# Designing a minibinder against NlpE

How does a small protein hold on to a surface that is both charged and greasy? The site on our target, the copper resistance protein NlpE from Emticicia, is made of strands and loops where acidic side chains and a few lysines lie among leucines and aromatic rings. Covering the nonpolar groups is favorable, but any charge buried along with them loses its water and needs a partner.

The target sequence: MKKIVLYCSFIFALGACKSKNAETTTTETTTANADTVATATAPATETLCFEEKVGKDLTTVTLTIDGNKVTGKMDWLPWEKDQARGTLLGEKKGNEIVADYEYMIEGSNQLEEKVFVLEGDKLLVKSGELEDKNGKLVMKNPGKATIGQTLVKVACK

The starting minibinder: ESEKERRKRFQRIFRMVPQEKGYMFPDSKLVRKAFREAKKKYGGKNISNEEMEEFIREFLKKQ

Modelled complex:
Amino acid sequence: MKKIVLYCSFIFALGACKSKNAETTTTETTTANADTVATATAPATETLCFEEKVGKDLTTVTLTIDGNKVTGKMDWLPWEKDQARGTLLGEKKGNEIVADYEYMIEGSNQLEEKVFVLEGDKLLVKSGELEDKNGKLVMKNPGKATIGQTLVKVACK
Amino acid sequence: ESEKERRKRFQRIFRMVPQEKGYMFPDSKLVRKAFREAKKKYGGKNISNEEMEEFIREFLKKQ
């Protein structure tokens, strides 16, 4: 049969589309396009929930992260005492989140900047002396901030 | 300034002062205790933000 070459031409059409360089292309692409691989895995929107219990007092944080944008809630729920409840709106840069926290306590609205650090299954809450800038409480000395609370990741309710 | 307004100002200044470890958000019971003691010391008079801050810092050292 003098036409076996026709079969080779058919395989070339299918092989050239997908499988010819699969293993080799991976190696060559890695050498040639190493920088390209590092950036392809931007996370989708995710919601994370955290809490800390100190005696009967509960602190909860819910974060919804969409790229750099962060929204959420933070609640301070002391047992049998006035509670602080509020919303978070801010940005994530690396593992650090800077958010405006607008909350109500004892019938008063307050606005405060919160700084969080995501660290594994933990949310670290920066703490320190605050100052009032145009009705928003902000950290007076960010370089002197300490970790005031450490919340642990929990299932979202 | 009314006592209600003075209490709100006191609570805000209390929030600005660094807390001892273990208090990340001011305990309202602790804030009320501090405010009662400030009223005793100053006779319910309106004091400056700086005087409130100094009082609160000293109060927290004794807790």

The binder has 63 residues and approaches the site with its helices and a connecting loop. Every mutation is in the binder, and every residue numbered above 63 belongs to the target. Each variant is built on, and compared with, the best design so far, which we call the reference. All structures and effects on binding here are computed, and none has been tested by experiment.

## 1. Arg15Asp

Is predicted binding gained or reduced with Arg15Asp? Reduced, and by a lot. Arg15, on the binder's first helix, forms a salt bridge with the target's Glu112 and lies against Leu130 and Leu137, despite the nearby positive charge of Lys114. With aspartate, the model finds no reliable placement for the binder. A short acid can probably reproduce neither arginine's pairing with the glutamate nor its reach across the leucines.

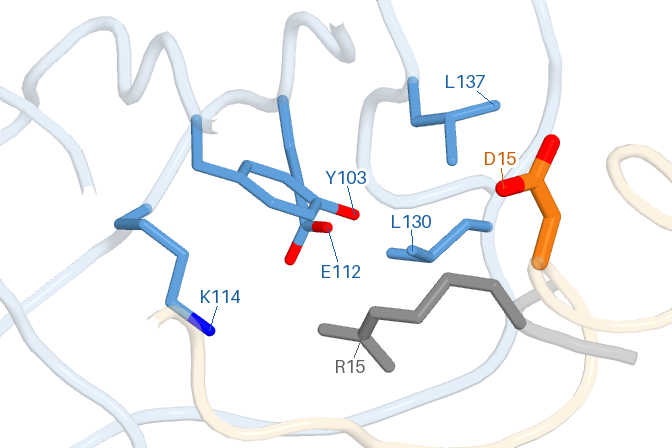
Arg15Asp near Glu112, Lys114, Leu130 and Leu137, with the old side chain in gray, the new one in orange and target residues in blue. Here and below, any dashes link polar atoms that lie close in one sampled model; the text counts only contacts that most of the models share.

## 2. Arg12Tyr

Would you expect the Arg12Tyr variant to keep, gain or lose binding? It is likely to lose a great deal. On the same helix, Arg12 pairs with the target's Asp132, hydrogen bonds to Gln110 and the backbone of Gly135, and rests on Leu137. The variant has no dependable pose. This particular design seems to lean on those polar links, which a neutral ring cannot fully supply.

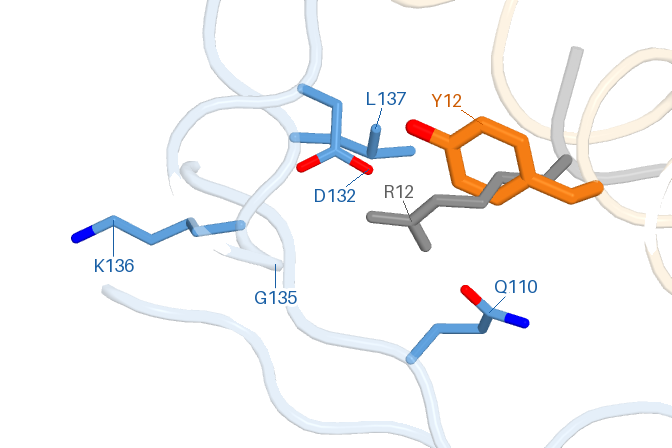
Arg12Tyr beside the target's Gln110, Asp132, Gly135 and Leu137.

## 3. Phe25His

Consider Phe25His. Does it raise, lower or preserve predicted binding? It raises it. Phe25, in the binder's loop, sits on a largely nonpolar patch formed by the target's Trp76, Ala84, Tyr103 and Ile105. The smaller histidine ring keeps these contacts except for Ala84.

Nearby, the binder's Gly22 gains a backbone hydrogen bond with Gly148, and Met24 gives up Gln149 while picking up Met74 and Tyr101. The Arg12 hydrogen bond to Gln110 and the Asp27 salt bridge to Lys81 disappear. The benefit may come from the loop resettling more than from histidine itself. This variant becomes the reference.

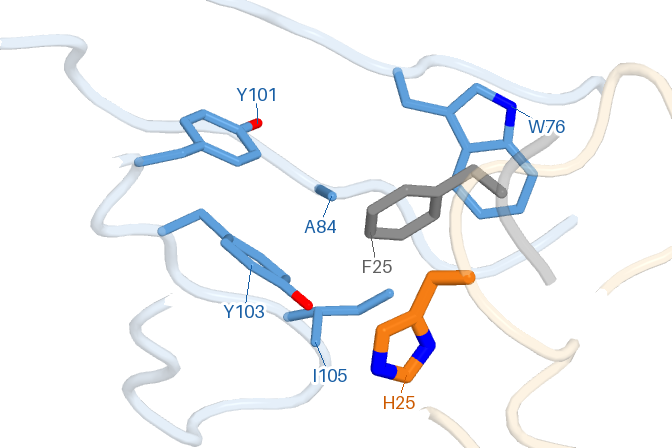
Phe25His among the target's Trp76, Ala84, Tyr101, Tyr103 and Ile105.

## 4. Arg7Lys

Is binding expected to be gained or reduced with Arg7Lys? Neither; it is about unchanged. Arg7, early in the first helix, makes a salt bridge with the target's Glu106. Lysine finds no lasting partner, and the binder's Ser28 also stops touching Glu106. The bridge apparently adds little, as is common for ion pairs that compete with water. We keep the reference.

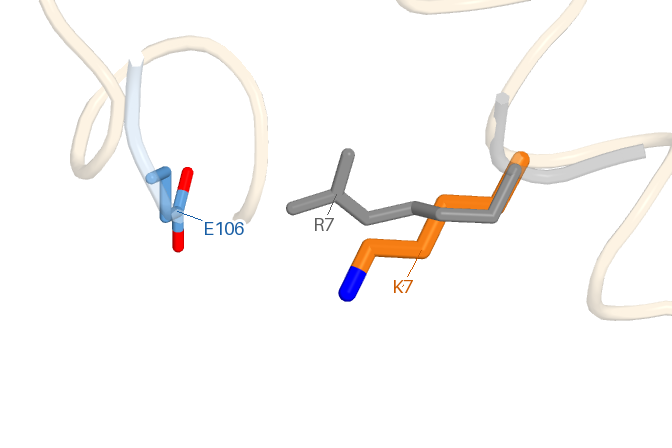
Arg7Lys with the target's Glu106.

## 5. Arg15Lys

Tell me whether the Arg15Lys variant should keep, gain or lose binding. It is predicted to lose heavily. Lysine retains the positive charge that faces the target's Glu112, yet no convincing complex emerges. Charge alone is therefore not enough. Arginine reaches farther and ends in a flat guanidinium group, which may let it engage the acid while also covering Leu130 and Leu137.

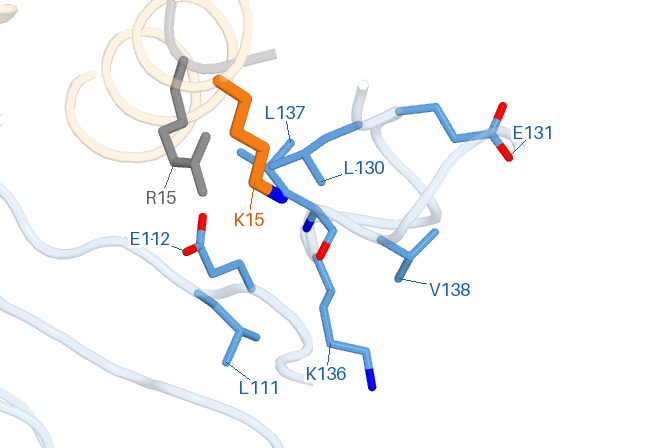
Arg15Lys near the target's Glu112, Leu130 and Leu137.

## 6. Ser28Tyr

Take Ser28Tyr. Does it raise, lower or preserve modeled binding? It lowers it sharply. Ser28, on the second helix, hydrogen bonds to the target's Asp82 and fits against both Asp82 and Glu106. Tyrosine also carries a hydroxyl, but at the far end of a large ring, and the binder's position becomes uncertain. The space by these acids probably suits only a small residue.

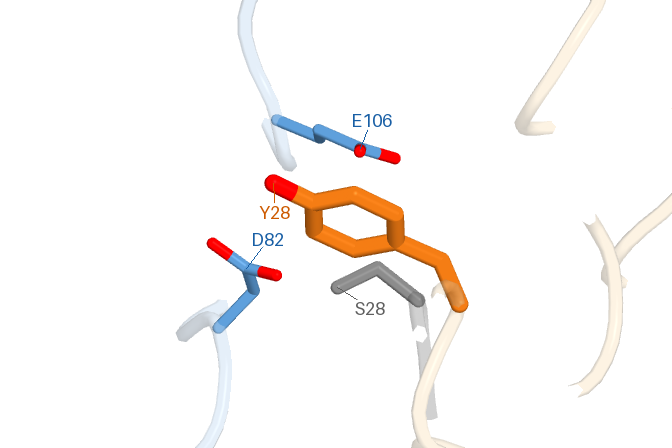
Ser28Tyr beside the target's Asp82 and Glu106.

## 7. Arg15Ala+Met16Tyr+Asp27His

Is predicted binding gained or reduced with Arg15Ala+Met16Tyr+Asp27His? Greatly reduced. In the reference, Arg15 pairs with the target's Glu112, and Asp27 in the loop touches Lys81. Met16, on the first helix, lies against Leu130, Asp132 and Leu137, and its backbone hydrogen bonds to that of Leu130. The variant cannot be placed with confidence. Losing Arg15 could be sufficient, but we cannot divide the blame among simultaneous mutations.

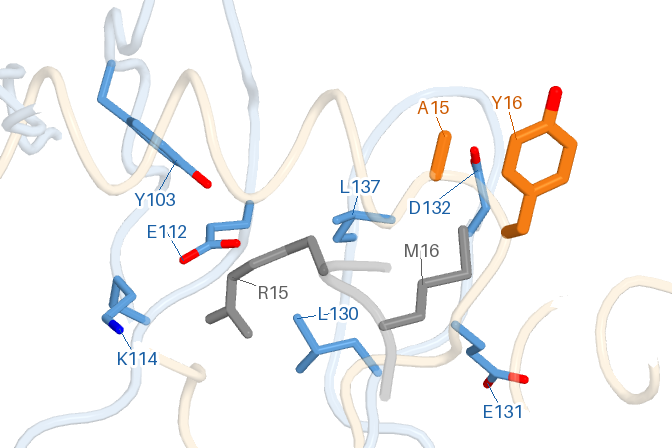
Arg15Ala and Met16Tyr near the target's Glu112, Leu130, Asp132 and Leu137.

## 8. Pro18Met

Do you expect the Pro18Met variant to keep, gain or lose binding? It is likely to keep it. Pro18, in the loop, touches the target's Glu129, whereas methionine makes no consistent contact. Arg12 loses its bond to Gly135, Arg15 leaves Leu130, and Met16 loses its backbone bond. In exchange, the binder's Lys8 hydrogen bonds to Asn109 and Gln110, and Gln11 to Gln110. The gains and losses along the helix seem to cancel, and the reference stays.

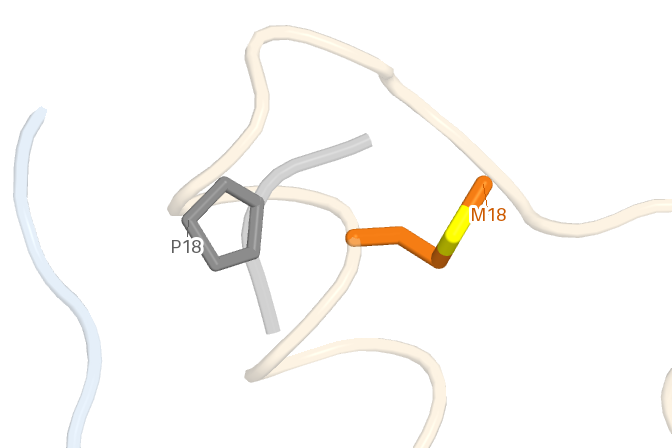
Pro18Met, with no target residue close enough to be drawn.

## 9. Arg12Gly

Consider Arg12Gly. Is computed binding raised, lowered or preserved? Lowered, severely. Glycine has no side chain with which to replace arginine's contacts to the target's Asp132, Gly135 and Leu137, and the model settles on no clear pose. Glycine also favors helices poorly, so the mutation may both strip the interface and loosen the helix that presents it.

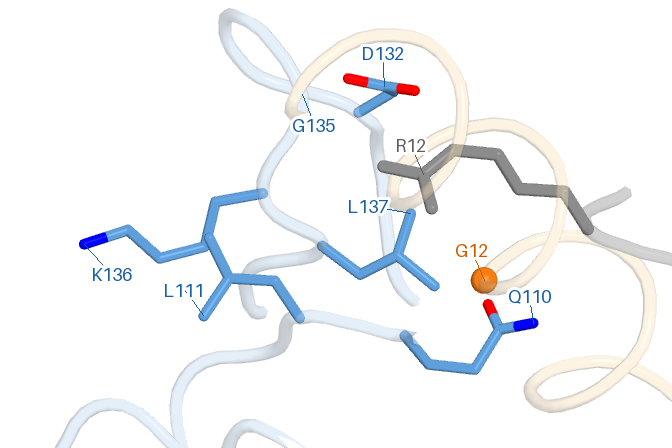
Arg12Gly near the target's Asp132, Gly135 and Leu137.

## 10. Arg7Tyr

Is predicted binding gained or reduced with Arg7Tyr? Gained. Where arginine made a salt bridge with the target's Glu106, tyrosine hydrogen bonds to that residue and also packs against it. Farther off, the backbone of the binder's Gly22 bonds to Gln149, and Asp27 recovers its salt bridge with Lys81. The lysine variant suggested that this ion pair was dispensable, and a ring offering both surface contact and a hydroxyl may use the position better. Tyr7 joins His25 in the new reference.

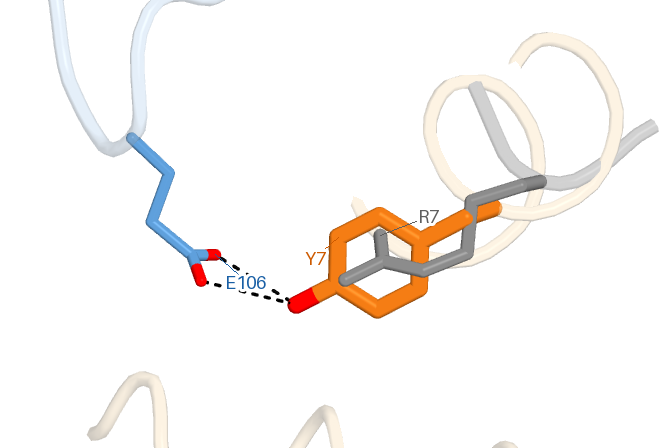
Arg7Tyr with the target's Glu106.

## 11. Met16Glu+Ser28Leu+Arg57Lys

What do you expect of Met16Glu+Ser28Leu+Arg57Lys: binding kept, gained or lost? It is likely to be lost to a large degree. In the reference, Met16 covers the target's Leu130 and Leu137, Ser28 fits against Asp82 and hydrogen bonds to Glu106, and Arg57 on the third helix pairs with Glu129. The variant yields no trustworthy pose. A charge on the leucines and a bulky nonpolar group by the acids are both plausible faults, but none of these mutations is tested alone.

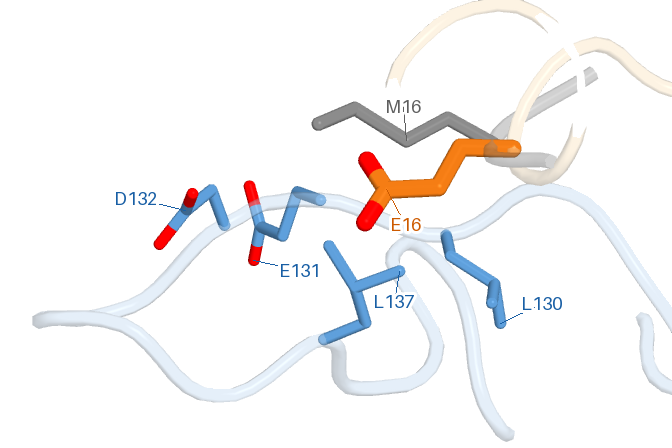
Met16Glu near the target's Leu130, Glu131, Asp132 and Leu137.

## 12. Lys21Phe

Now take Lys21Phe. Does it raise, lower or preserve predicted binding? It lowers it greatly. Lys21, in the loop, hydrogen bonds to the backbone of the target's Ile147. The phenylalanine ring cannot do that and finds no stable contact of its own. The binder's Lys8 and Gln11 gain hydrogen bonds, while Arg12 loses Gly135, Met16 loses its backbone bond and Pro18 leaves Glu129. Pro18Met tolerated a similar exchange, so the missing Lys21 bond is a suspect, though the contacts do not fully explain so large an effect.

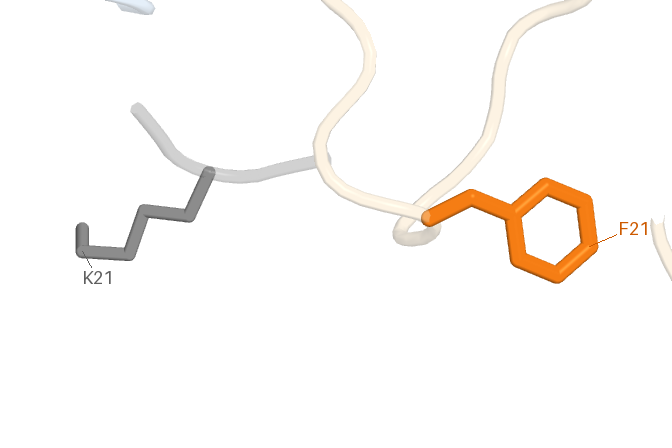
Lys21Phe, with no target residue near enough to appear.

## 13. Arg12Tyr

Is predicted binding gained or reduced with Arg12Tyr, now that the reference carries Tyr7 and His25? Neither; it stays about the same. Tyrosine gives up arginine's salt bridge and its bonds to the target's Gln110 and Gly135, but hydrogen bonds to Asp132 and packs on Asp132 and Leu137. Met16 also gains contact with Asp132, while Gly22 loses its bond to Gln149.

The same mutation was very costly in the starting design. Perhaps the improved interface can hold the binder in place without the arginine. A mutation's effect depends on its background. The reference retains Arg12.

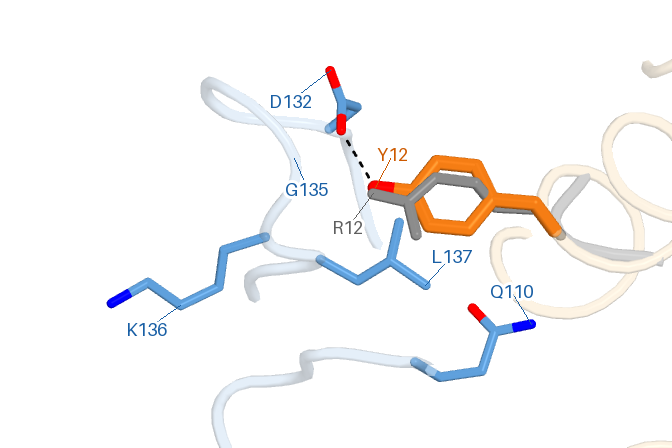
Arg12Tyr with the target's Gln110, Asp132, Gly135 and Leu137.

## 14. Met16Trp

Should we expect the Met16Trp variant to keep, gain or lose binding? It is likely to lose much of it. Methionine lies on the target's Leu130 and Leu137, and with tryptophan the model no longer docks the binder reliably. More nonpolar surface helps only if it fits. A slim, flexible chain can probably follow these leucines in a way that a broad, rigid ring cannot.

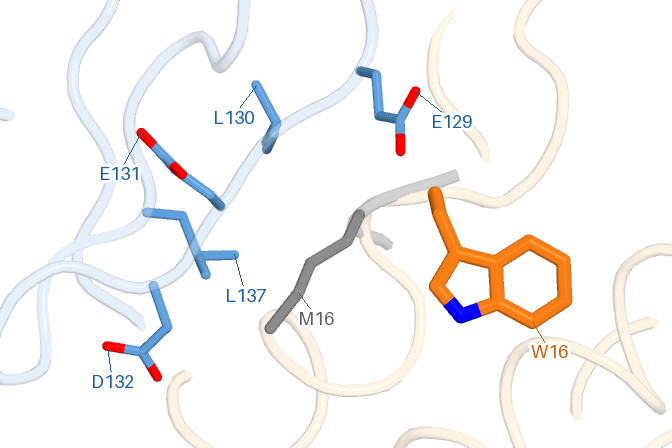
Met16Trp beside the target's Leu130, Asp132 and Leu137.

## 15. Gln19Ser+His25Phe+Lys40Glu

Consider Gln19Ser+His25Phe+Lys40Glu. Does it raise, lower or preserve modeled binding? It raises it. Neither position 19 in the loop nor position 40 on the second helix holds a steady contact with the target, before or after. The restored Phe25 keeps histidine's contacts with Trp76 and Tyr103, adds Ala84 and Tyr101, and leaves Ile105.

The whole pose shifts. The binder's Lys8 now engages Ser108, Asn109 and Gln110, while the Arg12 bond to Gly135, the Met16 backbone bond and the Pro18 contact go. Phenylalanine suits an aromatic patch, but histidine did better earlier, so the credit belongs to the combination. All three mutations pass into the reference.

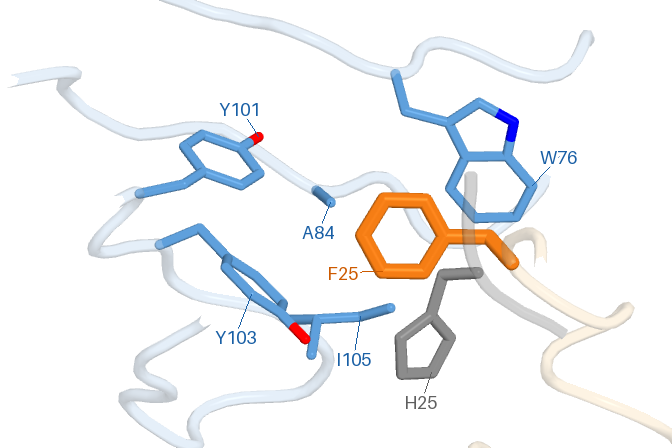
His25Phe among the target's Trp76, Ala84, Tyr101, Tyr103 and Ile105.

## 16. Arg15Glu+Phe25Tyr+Arg32His

Is computed binding gained or reduced with Arg15Glu+Phe25Tyr+Arg32His? Reduced, by a wide margin. These mutations replace the partner of the target's Glu112, add a hydroxyl to the ring on the aromatic patch, and remove Arg32, which reaches from the second helix to form salt bridges with Asp82 and Glu106. No secure pose results. Any of them could contribute, though position 15 has already proved sensitive.

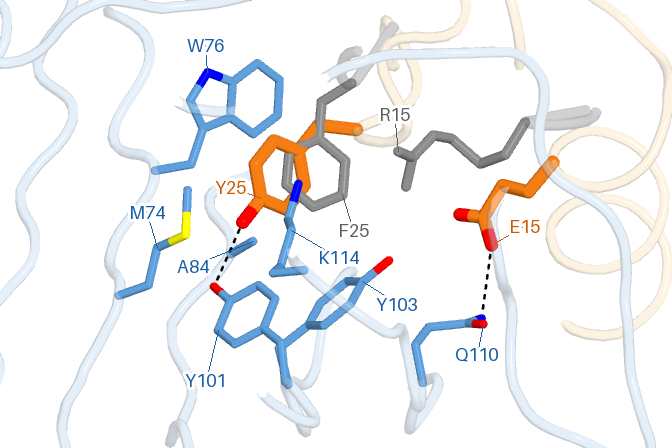
Phe25Tyr and Arg15Glu with the target's Trp76, Tyr101, Tyr103, Gln110 and Lys114.

## 17. Lys4Arg+Gln11Asp+Met16Asn

Would you expect Lys4Arg+Gln11Asp+Met16Asn to keep, gain or lose binding? It is likely to lose heavily. All lie on the first helix. Lys4 only grazes the target's Gly107, but Gln11 hydrogen bonds to Ser108, Gln110 and the backbone of Ile105, and Met16 lies across Leu130, Glu131, Asp132 and Leu137. The variant's placement is unresolved. Aspartate lacks glutamine's donor group, and asparagine is short and polar for a leucine surface, so either could be responsible.

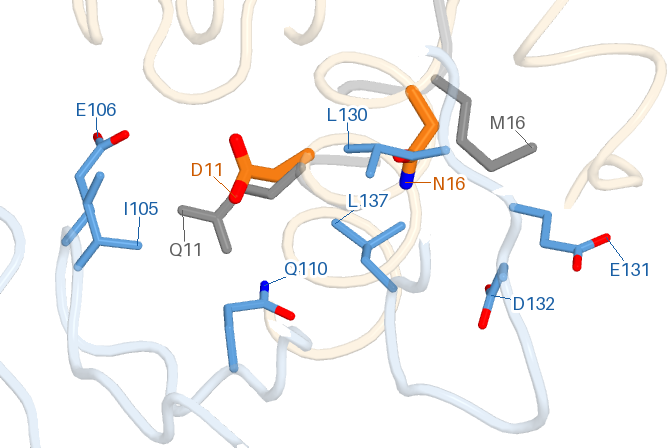
Met16Asn and Gln11Asp near the target's Ile105, Gln110, Leu130 and Leu137.

## 18. Arg15Glu

Consider Arg15Glu by itself. Does it raise, lower or preserve predicted binding? It lowers it drastically, with no credible pose. Glutamate might have suited the target's Lys114, but it takes away the salt bridge to Glu112 and presumably repels that acid instead. This mutation alone could account for the outcome of variant 16, which therefore tells us little about Phe25Tyr or Arg32His.

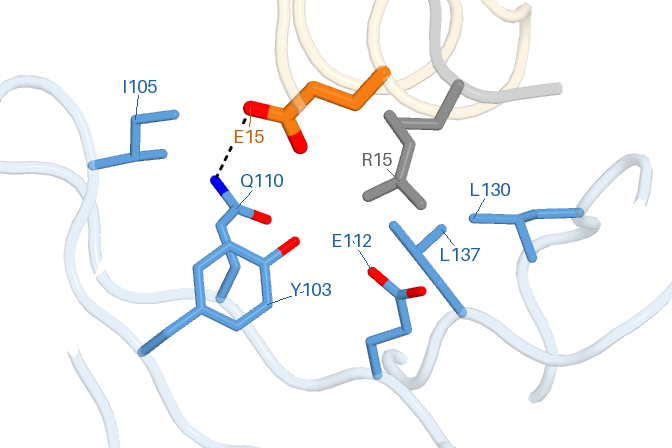
Arg15Glu with the target's Gln110, Glu112, Leu130 and Leu137.

## 19. Asp27Asn

Is predicted binding gained or reduced with Asp27Asn? Much reduced. Asp27 packs against the target's Lys81 and forms a salt bridge with it. Asparagine, similar in shape but neutral, only brushes the lysine, and the binder's Met24 loses contact with Gly148. The charge probably helps anchor the loop in this pose, although the His25 design managed without the bridge. The reference stays.

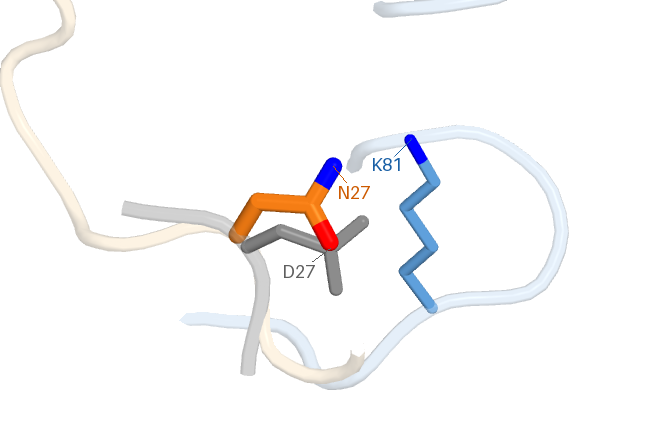
Asp27Asn with the target's Lys81.

## What the target asks of a binder

The best design is variant 15, predicted to bind far better than the start and modeled with a confident interface. It carries Arg7Tyr+Gln19Ser+Lys40Glu, with position 25 back at phenylalanine.

Its sequence: ESEKERYKRFQRIFRMVPSEKGYMFPDSKLVRKAFREAKEKYGGKNISNEEMEEFIREFLKKQ

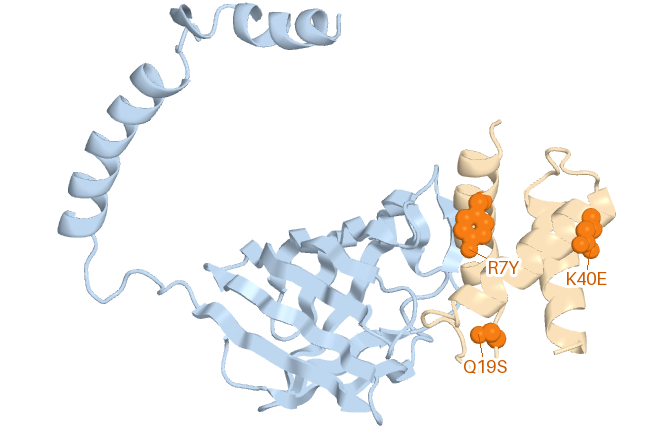
The final complex, with the target in pale blue, the binder in pale orange and the side chains that differ from the start as orange spheres.

On the first helix, the predictions favor arginine at position 15, pairing with the target's Glu112 and covering Leu130 and Leu137; even lysine does not substitute. Beside it they favor flexible, nonpolar Met16 on the same leucines. Position 12 needs a substantial side chain that reaches Asp132 and Leu137, with arginine the safer choice and tyrosine tolerated in one background. At position 7, tyrosine against Glu106 is preferred to a positive charge. Lys8 and Gln11 add hydrogen bonds around Gln110, though their individual worth is untested.

In the loop and second helix, the predictions favor a ring at position 25 on Trp76 and Tyr103, phenylalanine or histidine depending on context, along with an acid at 27 for Lys81 and a small polar residue at 28. Arg32 complements Asp82 and Glu106 in the model but is never changed alone.

The changes to avoid, by these predictions, are replacing Arg15, putting glycine at 12, putting a bulky ring at 16, 21 or 28, and neutralizing Asp27.